# Fitting a Nanobody to a PIN Domain

An aspartate on a helix of the target, a PIN domain-containing protein from the Patescibacteria group, faces a cluster of arginines in the starting nanobody. Beside it runs a target loop that offers both backbone polar groups and hydrophobic side chains. All structures and binding effects described here are inferred by computation, and none has been observed experimentally.

Target: MQYALDTNSILYYLRSQKNLSSYFAAIVEGLEFISLSVITKIELFSYPGLELEEDRKIKEFIEDFKINELDDEIVDKTIEIRKKYKLKLPDAVIAATALANNLILITHNKKDFDKVMGLQIIDPLD

Starting nanobody: EVQLVESGGGLVQAGDSLRLSCTASGRIGRRSLMAWFRQAPGKEREFVSVILWSGAVSDYADSVRGRFSISADSAKNTVYLQMNSLKPEDTAVYYCAVWLRKEPGSYTDEENYDHWGQGTQVTVSS

Structure prediction before any mutation:
Amino acid sequence: MQYALDTNSILYYLRSQKNLSSYFAAIVEGLEFISLSVITKIELFSYPGLELEEDRKIKEFIEDFKINELDDEIVDKTIEIRKKYKLKLPDAVIAATALANNLILITHNKKDFDKVMGLQIIDPLD
Amino acid sequence: EVQLVESGGGLVQAGDSLRLSCTASGRIGRRSLMAWFRQAPGKEREFVSVILWSGAVSDYADSVRGRFSISADSAKNTVYLQMNSLKPEDTAVYYCAVWLRKEPGSYTDEENYDHWGQGTQVTVSS
Repeated sequence: MQYALDTNSILYYLRSQKNLSSYFAAIVEGLEFISLSVITKIELFSYPGLELEEDRKIKEFIEDFKINELDDEIVDKTIEIRKKYKLKLPDAVIAATALANNLILITHNKKDFDKVMGLQIIDPLD
Repeated sequence: EVQLVESGGGLVQAGDSLRLSCTASGRIGRRSLMAWFRQAPGKEREFVSVILWSGAVSDYADSVRGRFSISADSAKNTVYLQMNSLKPEDTAVYYCAVWLRKEPGSYTDEENYDHWGQGTQVTVSS
């Protein structure tokens, strides 16, 4: 199986969130392939109010993941998703990236993503 | 560019042990996979074992499970393959490889690996 993480899922992991799913932790620490949307990188590196040490940890953590750039396929899928589901642009890019690359999206924001046809979701929290 | 050098091969008798080493000449990313493959005379190269560079998570081909053990020493930039209870069918050239995980794929597929050592011969006589 192959996975994508959204911004909050990465923060939950790095902050050792109390109700962090053991299944999610095993995915992050395991042999399975993980890649991220370019939007996730942008959101993490621009996240407001980060202390210097947490900013460093985030940059070190994300450095080794494949980052999926916006190519024509992802752009086209994002347009379709925005028209059909009324998702905000960042979420639509993340969903499109996951669909285009056959990734299971790890997100706590199931309310917005569950409506996207064909998108598989796993919650990083219990 | 990462360069890999295997060592520790040799001629042994059935039931003996050997330890192979693979030393890398560059930074190995935390999410990179280090693997051992082997190629017996007249056969295709096959997966033996894999380890996540930053963690202790590992996997083995069924034919070696319980007899072989993979480990990593990040201080020495080295991966080891401890081979116990060797059999004549373990005779092969053993290759070390690294997968930087910049593209999706399976860790058992040799085509996904980015850099390869030159191999070390292991010969197990009956």

Residues are numbered sequentially along each chain, without antibody-specific numbering. Every mutation is in the binder, and each mutant is compared with the baseline, the best design so far.

At the outset, the binder's CDR1 meets target D64: R27 forms a salt bridge with it, R30 makes a backbone hydrogen bond, and R31 leans against it. CDR2 rests on target E29 and L31. CDR3 touches the target loop from L31 to F33 and pairs its E103 with target K66.

## 1. L33K/V57T/K102R

The complex with L33K/V57T/K102R is predicted to be looser than the baseline complex. In CDR1, the binder's K33 only grazes target L31, as the leucine did. In CDR2, T57 keeps the valine's contact with L31, adds target G30 and hydrogen bonds to the E29 backbone. In CDR3, R102 reaches the target's E63 backbone and lies along D64 to K66, where the lysine hardly touched.

Against these gains, the binder's R101 loses its hydrogen bonds to the target's L31 and E32 backbone and its contact with F33. That loss may outweigh the new contacts, though no single mutation can be blamed.

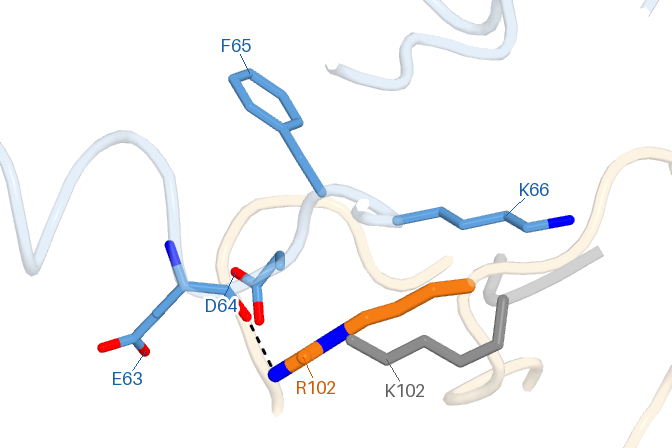
K102R beside target E63, D64, F65 and K66, with the old side chain gray, the new one orange and the target's residues blue. These views use one predicted model apiece and draw its polar contacts as dashes; the text goes by what most predictions agree on, which may be fewer bonds.

## 2. R31Y/S58K/R101P

The predicted binding outlook for R31Y/S58K/R101P is strongly negative. The mutant has no reliable modelled position on the target. S58 in CDR2 was marginal, but the binder's R31 hydrogen bonded to the backbone of target V28 and E32, and R101 to that of L31 and E32. Tyrosine cannot reproduce an arginine's spread of donors, and proline has none, so removing both arginines plausibly unmoors the binder.

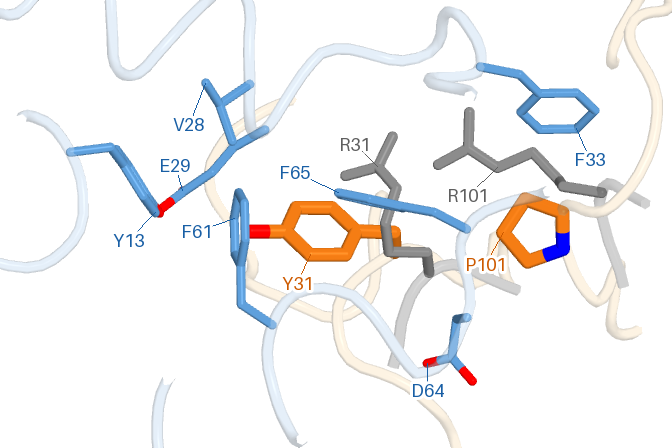
R31Y and R101P with target Y13, V28, E29, F33, F61, D64 and F65.

## 3. S58T/R101V/Y107F

The prediction is that S58T/R101V/Y107F weakens binding. The binder's V101 still touches target F33, but its side chain cannot donate hydrogen bonds to the loop. F107, also in CDR3, loses the tyrosine's contact with target L31, and T58 finds no lasting partner. A new salt bridge between the binder's R30 and target E29 apparently fails to compensate.

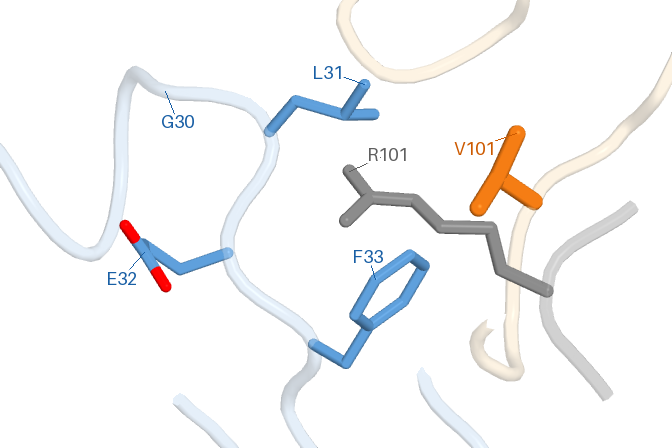
R101V beside target G30, L31, E32 and F33.

## 4. L52S

With L52S, the modelled binder may well bind less avidly. The CDR2 leucine rested against target E29, and the serine hydrogen bonds to it. However, the whole binder shifts: its R31 slips off target D64, V57 off L31 and R101 off F33. In this setting, the new bond and a few other gains seem to cost more packing than they are worth.

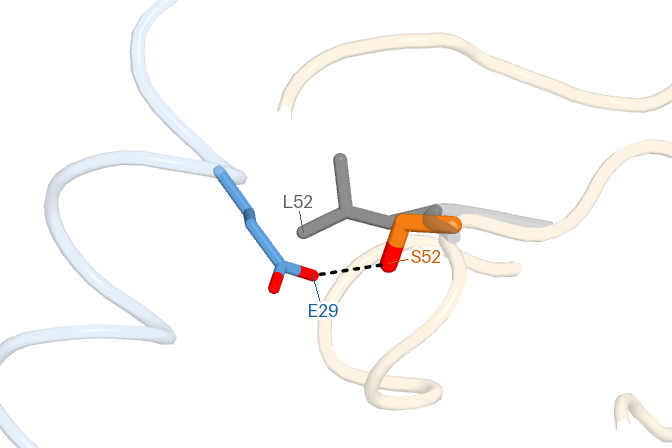
L52S beside target E29, with the old binder laid onto the new pose.

## 5. R31W

With R31W in place, the binder is predicted to underperform the baseline. The tryptophan lies against target V28, F61, D64 and F65, a largely hydrophobic patch, but gives up the arginine's hydrogen bonds to the V28 and E32 backbone. Added bulk at this position appears to be a poor substitute for polar contact with the main chain.

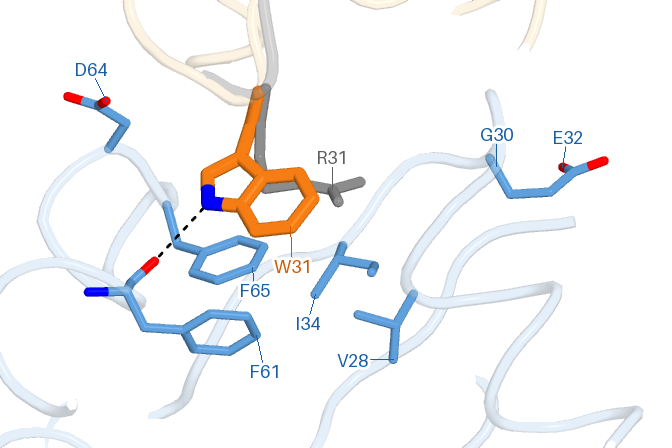
R31W among target V28, G30, E32, I34, F61, D64 and F65.

## 6. R30D

The complex bearing R30D is expected to be looser than the baseline complex. The backbone hydrogen bond to target D64 survives, while the binder's R101 loses contact with target F33. A likely penalty is electrostatic, since a negative charge replaces a positive one near the acidic E60 and D64 of the target helix.

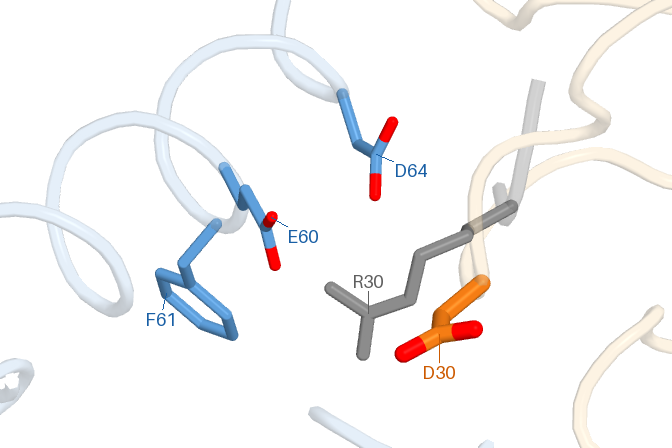
R30D near target E60, F61 and D64.

## 7. G29E/L52I/V57P

For G29E/L52I/V57P, the computed outlook is negative. The binder's G29 scarcely met target D64, and glutamate now puts a like charge close to it. I52 and P57 both settle on target G30, leaving the former contacts with E29 and L31. The binder shifts, and its R30 loses the backbone bond to D64. Repulsion and a reshaped CDR2 could each contribute.

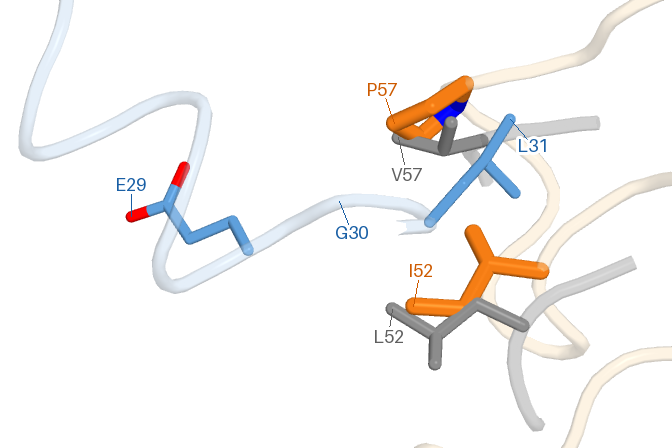
V57P and L52I beside target E29, G30 and L31.

## 8. R30F/R31Q/V57K

R30F/R31Q/V57K is predicted to strengthen binding. The binder's F30 keeps the backbone bond to target D64 and nestles against Y13, V28, F61, D64 and F65, whose rings and nonpolar surfaces suit a phenylalanine. Q31 trades the arginine's hydrogen bonds for one to the target's I34 backbone and stays against F65. K57 lies on target G30, where the valine touched L31.

Tryptophan at binder position 31 reached much the same patch but sacrificed hydrogen bonding. Here one residue covers the patch while its neighbour remains polar. That division of labour is a plausible explanation, although the mutations are not tested separately. All three enter the baseline.

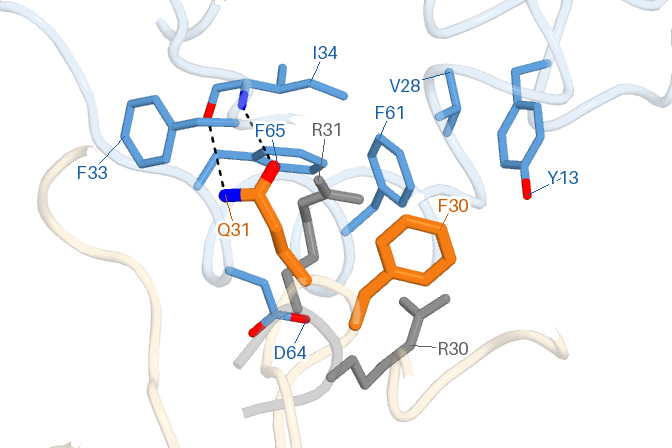
R31Q and R30F with target Y13, V28, F33, I34, F61, D64 and F65.

## 9. I51Y/S58L/D59N

With I51Y/S58L/D59N, the binder is expected to bind far less avidly. The original CDR2 residues only brush target L31, and none of their replacements makes a lasting contact. The binder's R101 also comes away from target F33. These small changes do not explain so large a decline, and an indirect effect on the shape of CDR2 is possible.

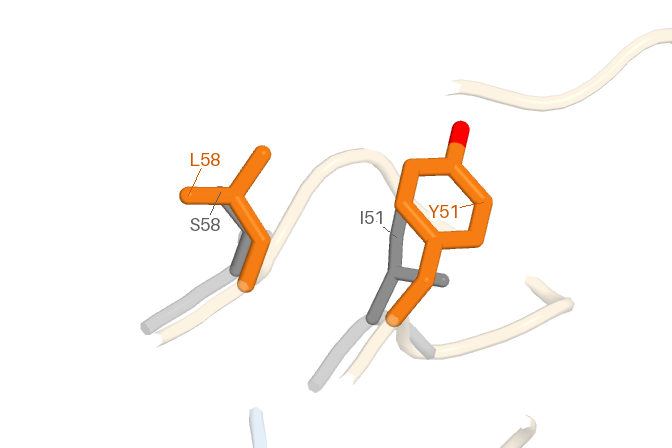
I51Y and S58L, with no target residue close enough to be drawn.

## 10. K102N

With K102N in place, the modelled binder appears to fall far short of the baseline. In the current baseline, the binder's K102 hydrogen bonds to the backbone of target E63. The shorter, neutral asparagine loses this bond and only skims target F33 and K66. Both reach and positive charge probably matter beside this acidic end of the helix.

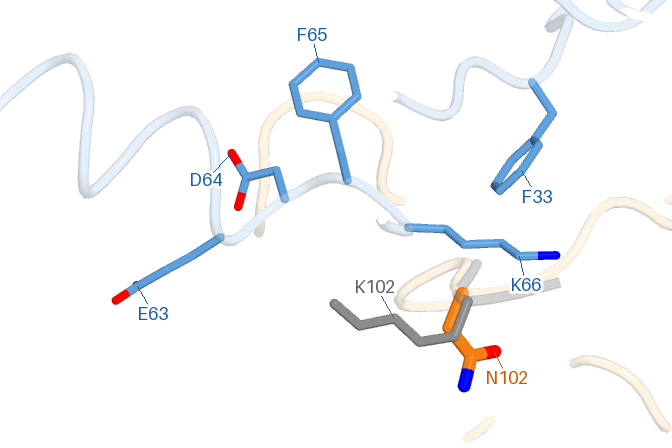
K102N near target F33, E63, D64, F65 and K66.

## 11. P104L

The P104L complex is predicted to be much looser than the baseline complex. Leucine touches target Q2 and F33 just as proline does, but losses appear elsewhere: the binder's F30 leaves target V28, and L52 leaves E29 and G30. Proline restricts the backbone, so it may hold CDR3 in a shape that seats the other loops properly.

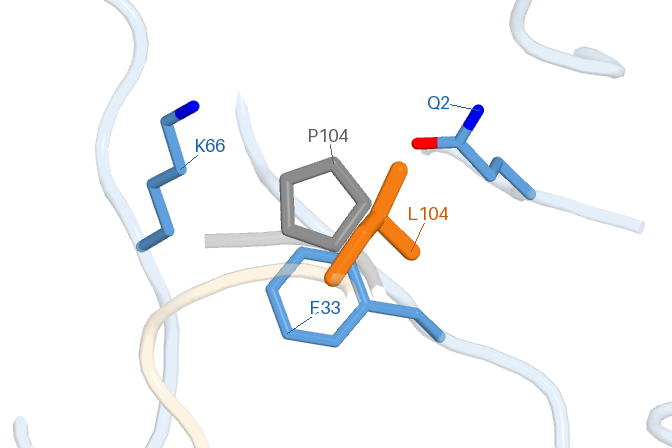
P104L beside target Q2, F33 and K66.

## 12. F30V/Q31M/E103Q

The modelled outlook for F30V/Q31M/E103Q is negative. The binder's V30 retains its contacts with target D64 but no longer reaches Y13, V28, F61 or F65. M31 rests on target D64 and F65 without the glutamine's bond to I34. Neutral Q103 gives up the salt bridge to target K66. Packing, hydrogen bonding and charge pairing are lost together, so their separate costs are unknown.

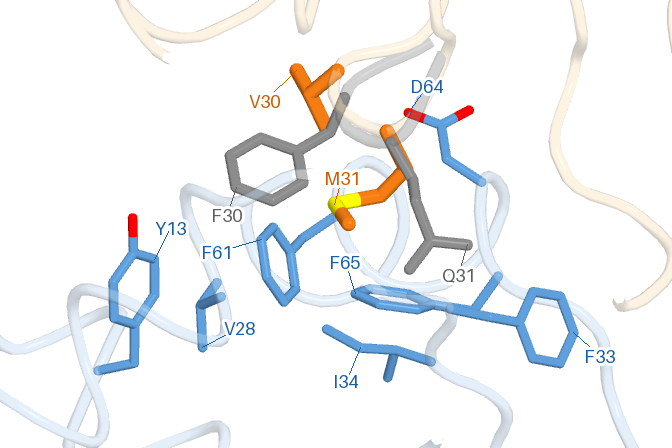
F30V and Q31M with target Y13, V28, F33, I34, F61, D64 and F65.

## 13. R101T

The expectation is that R101T greatly weakens binding. No dependable binding arrangement emerges for this mutant. Threonine is probably too short to bond to the target's L31 and E32 backbone while lying against F33, as the arginine does. This lone mutation isolates the importance of the binder's R101, which the proline and valine mutants could only suggest.

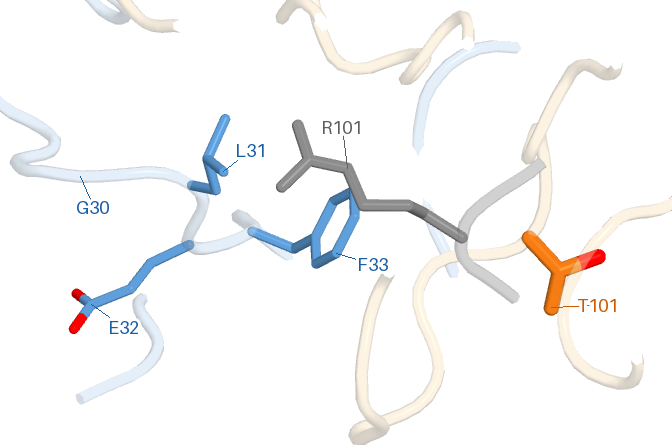
R101T beside target G30, L31, E32 and F33.

## 14. L52S

With L52S on the current baseline, the binder may well bind more avidly, according to the prediction. The leucine lay against target E29 and G30. The serine keeps the G30 contact and hydrogen bonds to the E29 backbone, as the binder's S54 now does too. The binder's L33 settles on target L31, and F30 exchanges contact with target F65 for E29.

A small side chain seems to let CDR2 approach the target's main chain. The same mutation displaced the starting binder and fared worse, so its value evidently depends on the context supplied by R30F/R31Q/V57K. L52S joins the baseline.

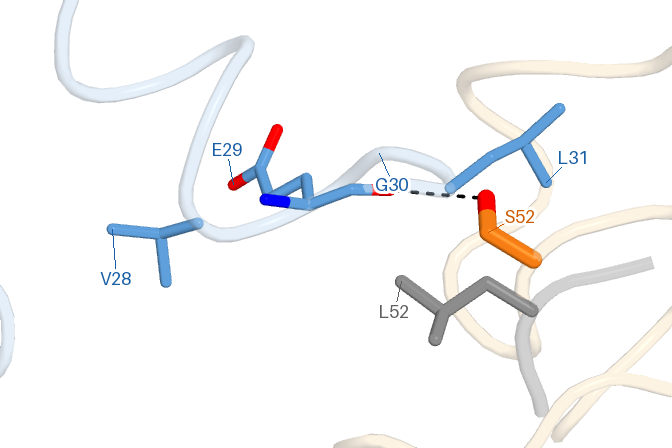
L52S beside target V28, E29, G30 and L31.

## 15. A56V

With A56V in place, the binder is predicted to roughly match the baseline. Both alanine and valine rest on target E29 from CDR2. The binder's Q31 loses its bond to target I34 and gains contact with D64. The extra methyl groups bring no evident advantage, and alanine is retained.

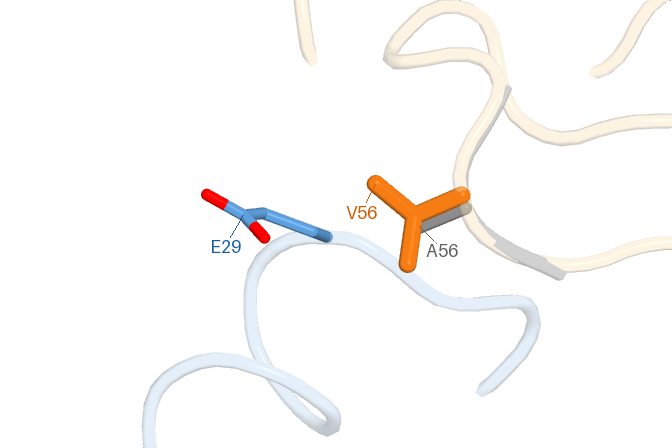
A56V beside target E29.

## The resulting design

The best design is mutant 14, which carries R30F/R31Q/L52S/V57K. It is predicted to bind far better than the starting nanobody, with a confidently modelled interface.

Final nanobody: EVQLVESGGGLVQAGDSLRLSCTASGRIGFQSLMAWFRQAPGKEREFVSVISWSGAKSDYADSVRGRFSISADSAKNTVYLQMNSLKPEDTAVYYCAVWLRKEPGSYTDEENYDHWGQGTQVTVSS

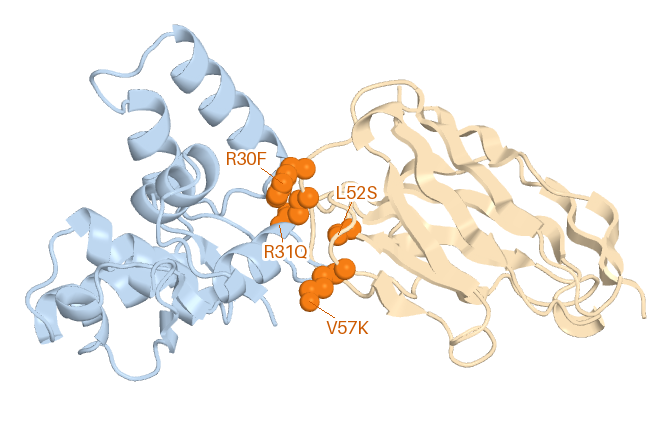
The whole final complex, with the target pale blue, the binder pale orange and the side chains that differ from the start as orange spheres.

## What this target wants

The predictions favor a binder that hydrogen bonds to the target's backbone while covering the hydrophobic patch beside it. In CDR3, single mutations give the clearest support: arginine at 101 for the target's L31 to F33 loop, lysine at 102 for the E63 backbone, and proline at 104 against F33. The binder's E103 pairs with target K66, and Y107 rests on L31, though neither is tested alone.

In CDR1, the favored combination is an aromatic ring at 30, against target Y13, V28 and F61, and a polar glutamine at 31, with R27 still paired to target D64. With that combination and K57 present, CDR2 does better with a small hydrogen-bonding serine at 52, while 56 accepts alanine or valine.

The predictions argue against acidic residues near target D64, tryptophan at binder position 31, shorter side chains at 101 or 102, and leucine in place of P104. They also counsel caution in changing binder positions 51, 58 and 59 together, despite their slight contact with the target.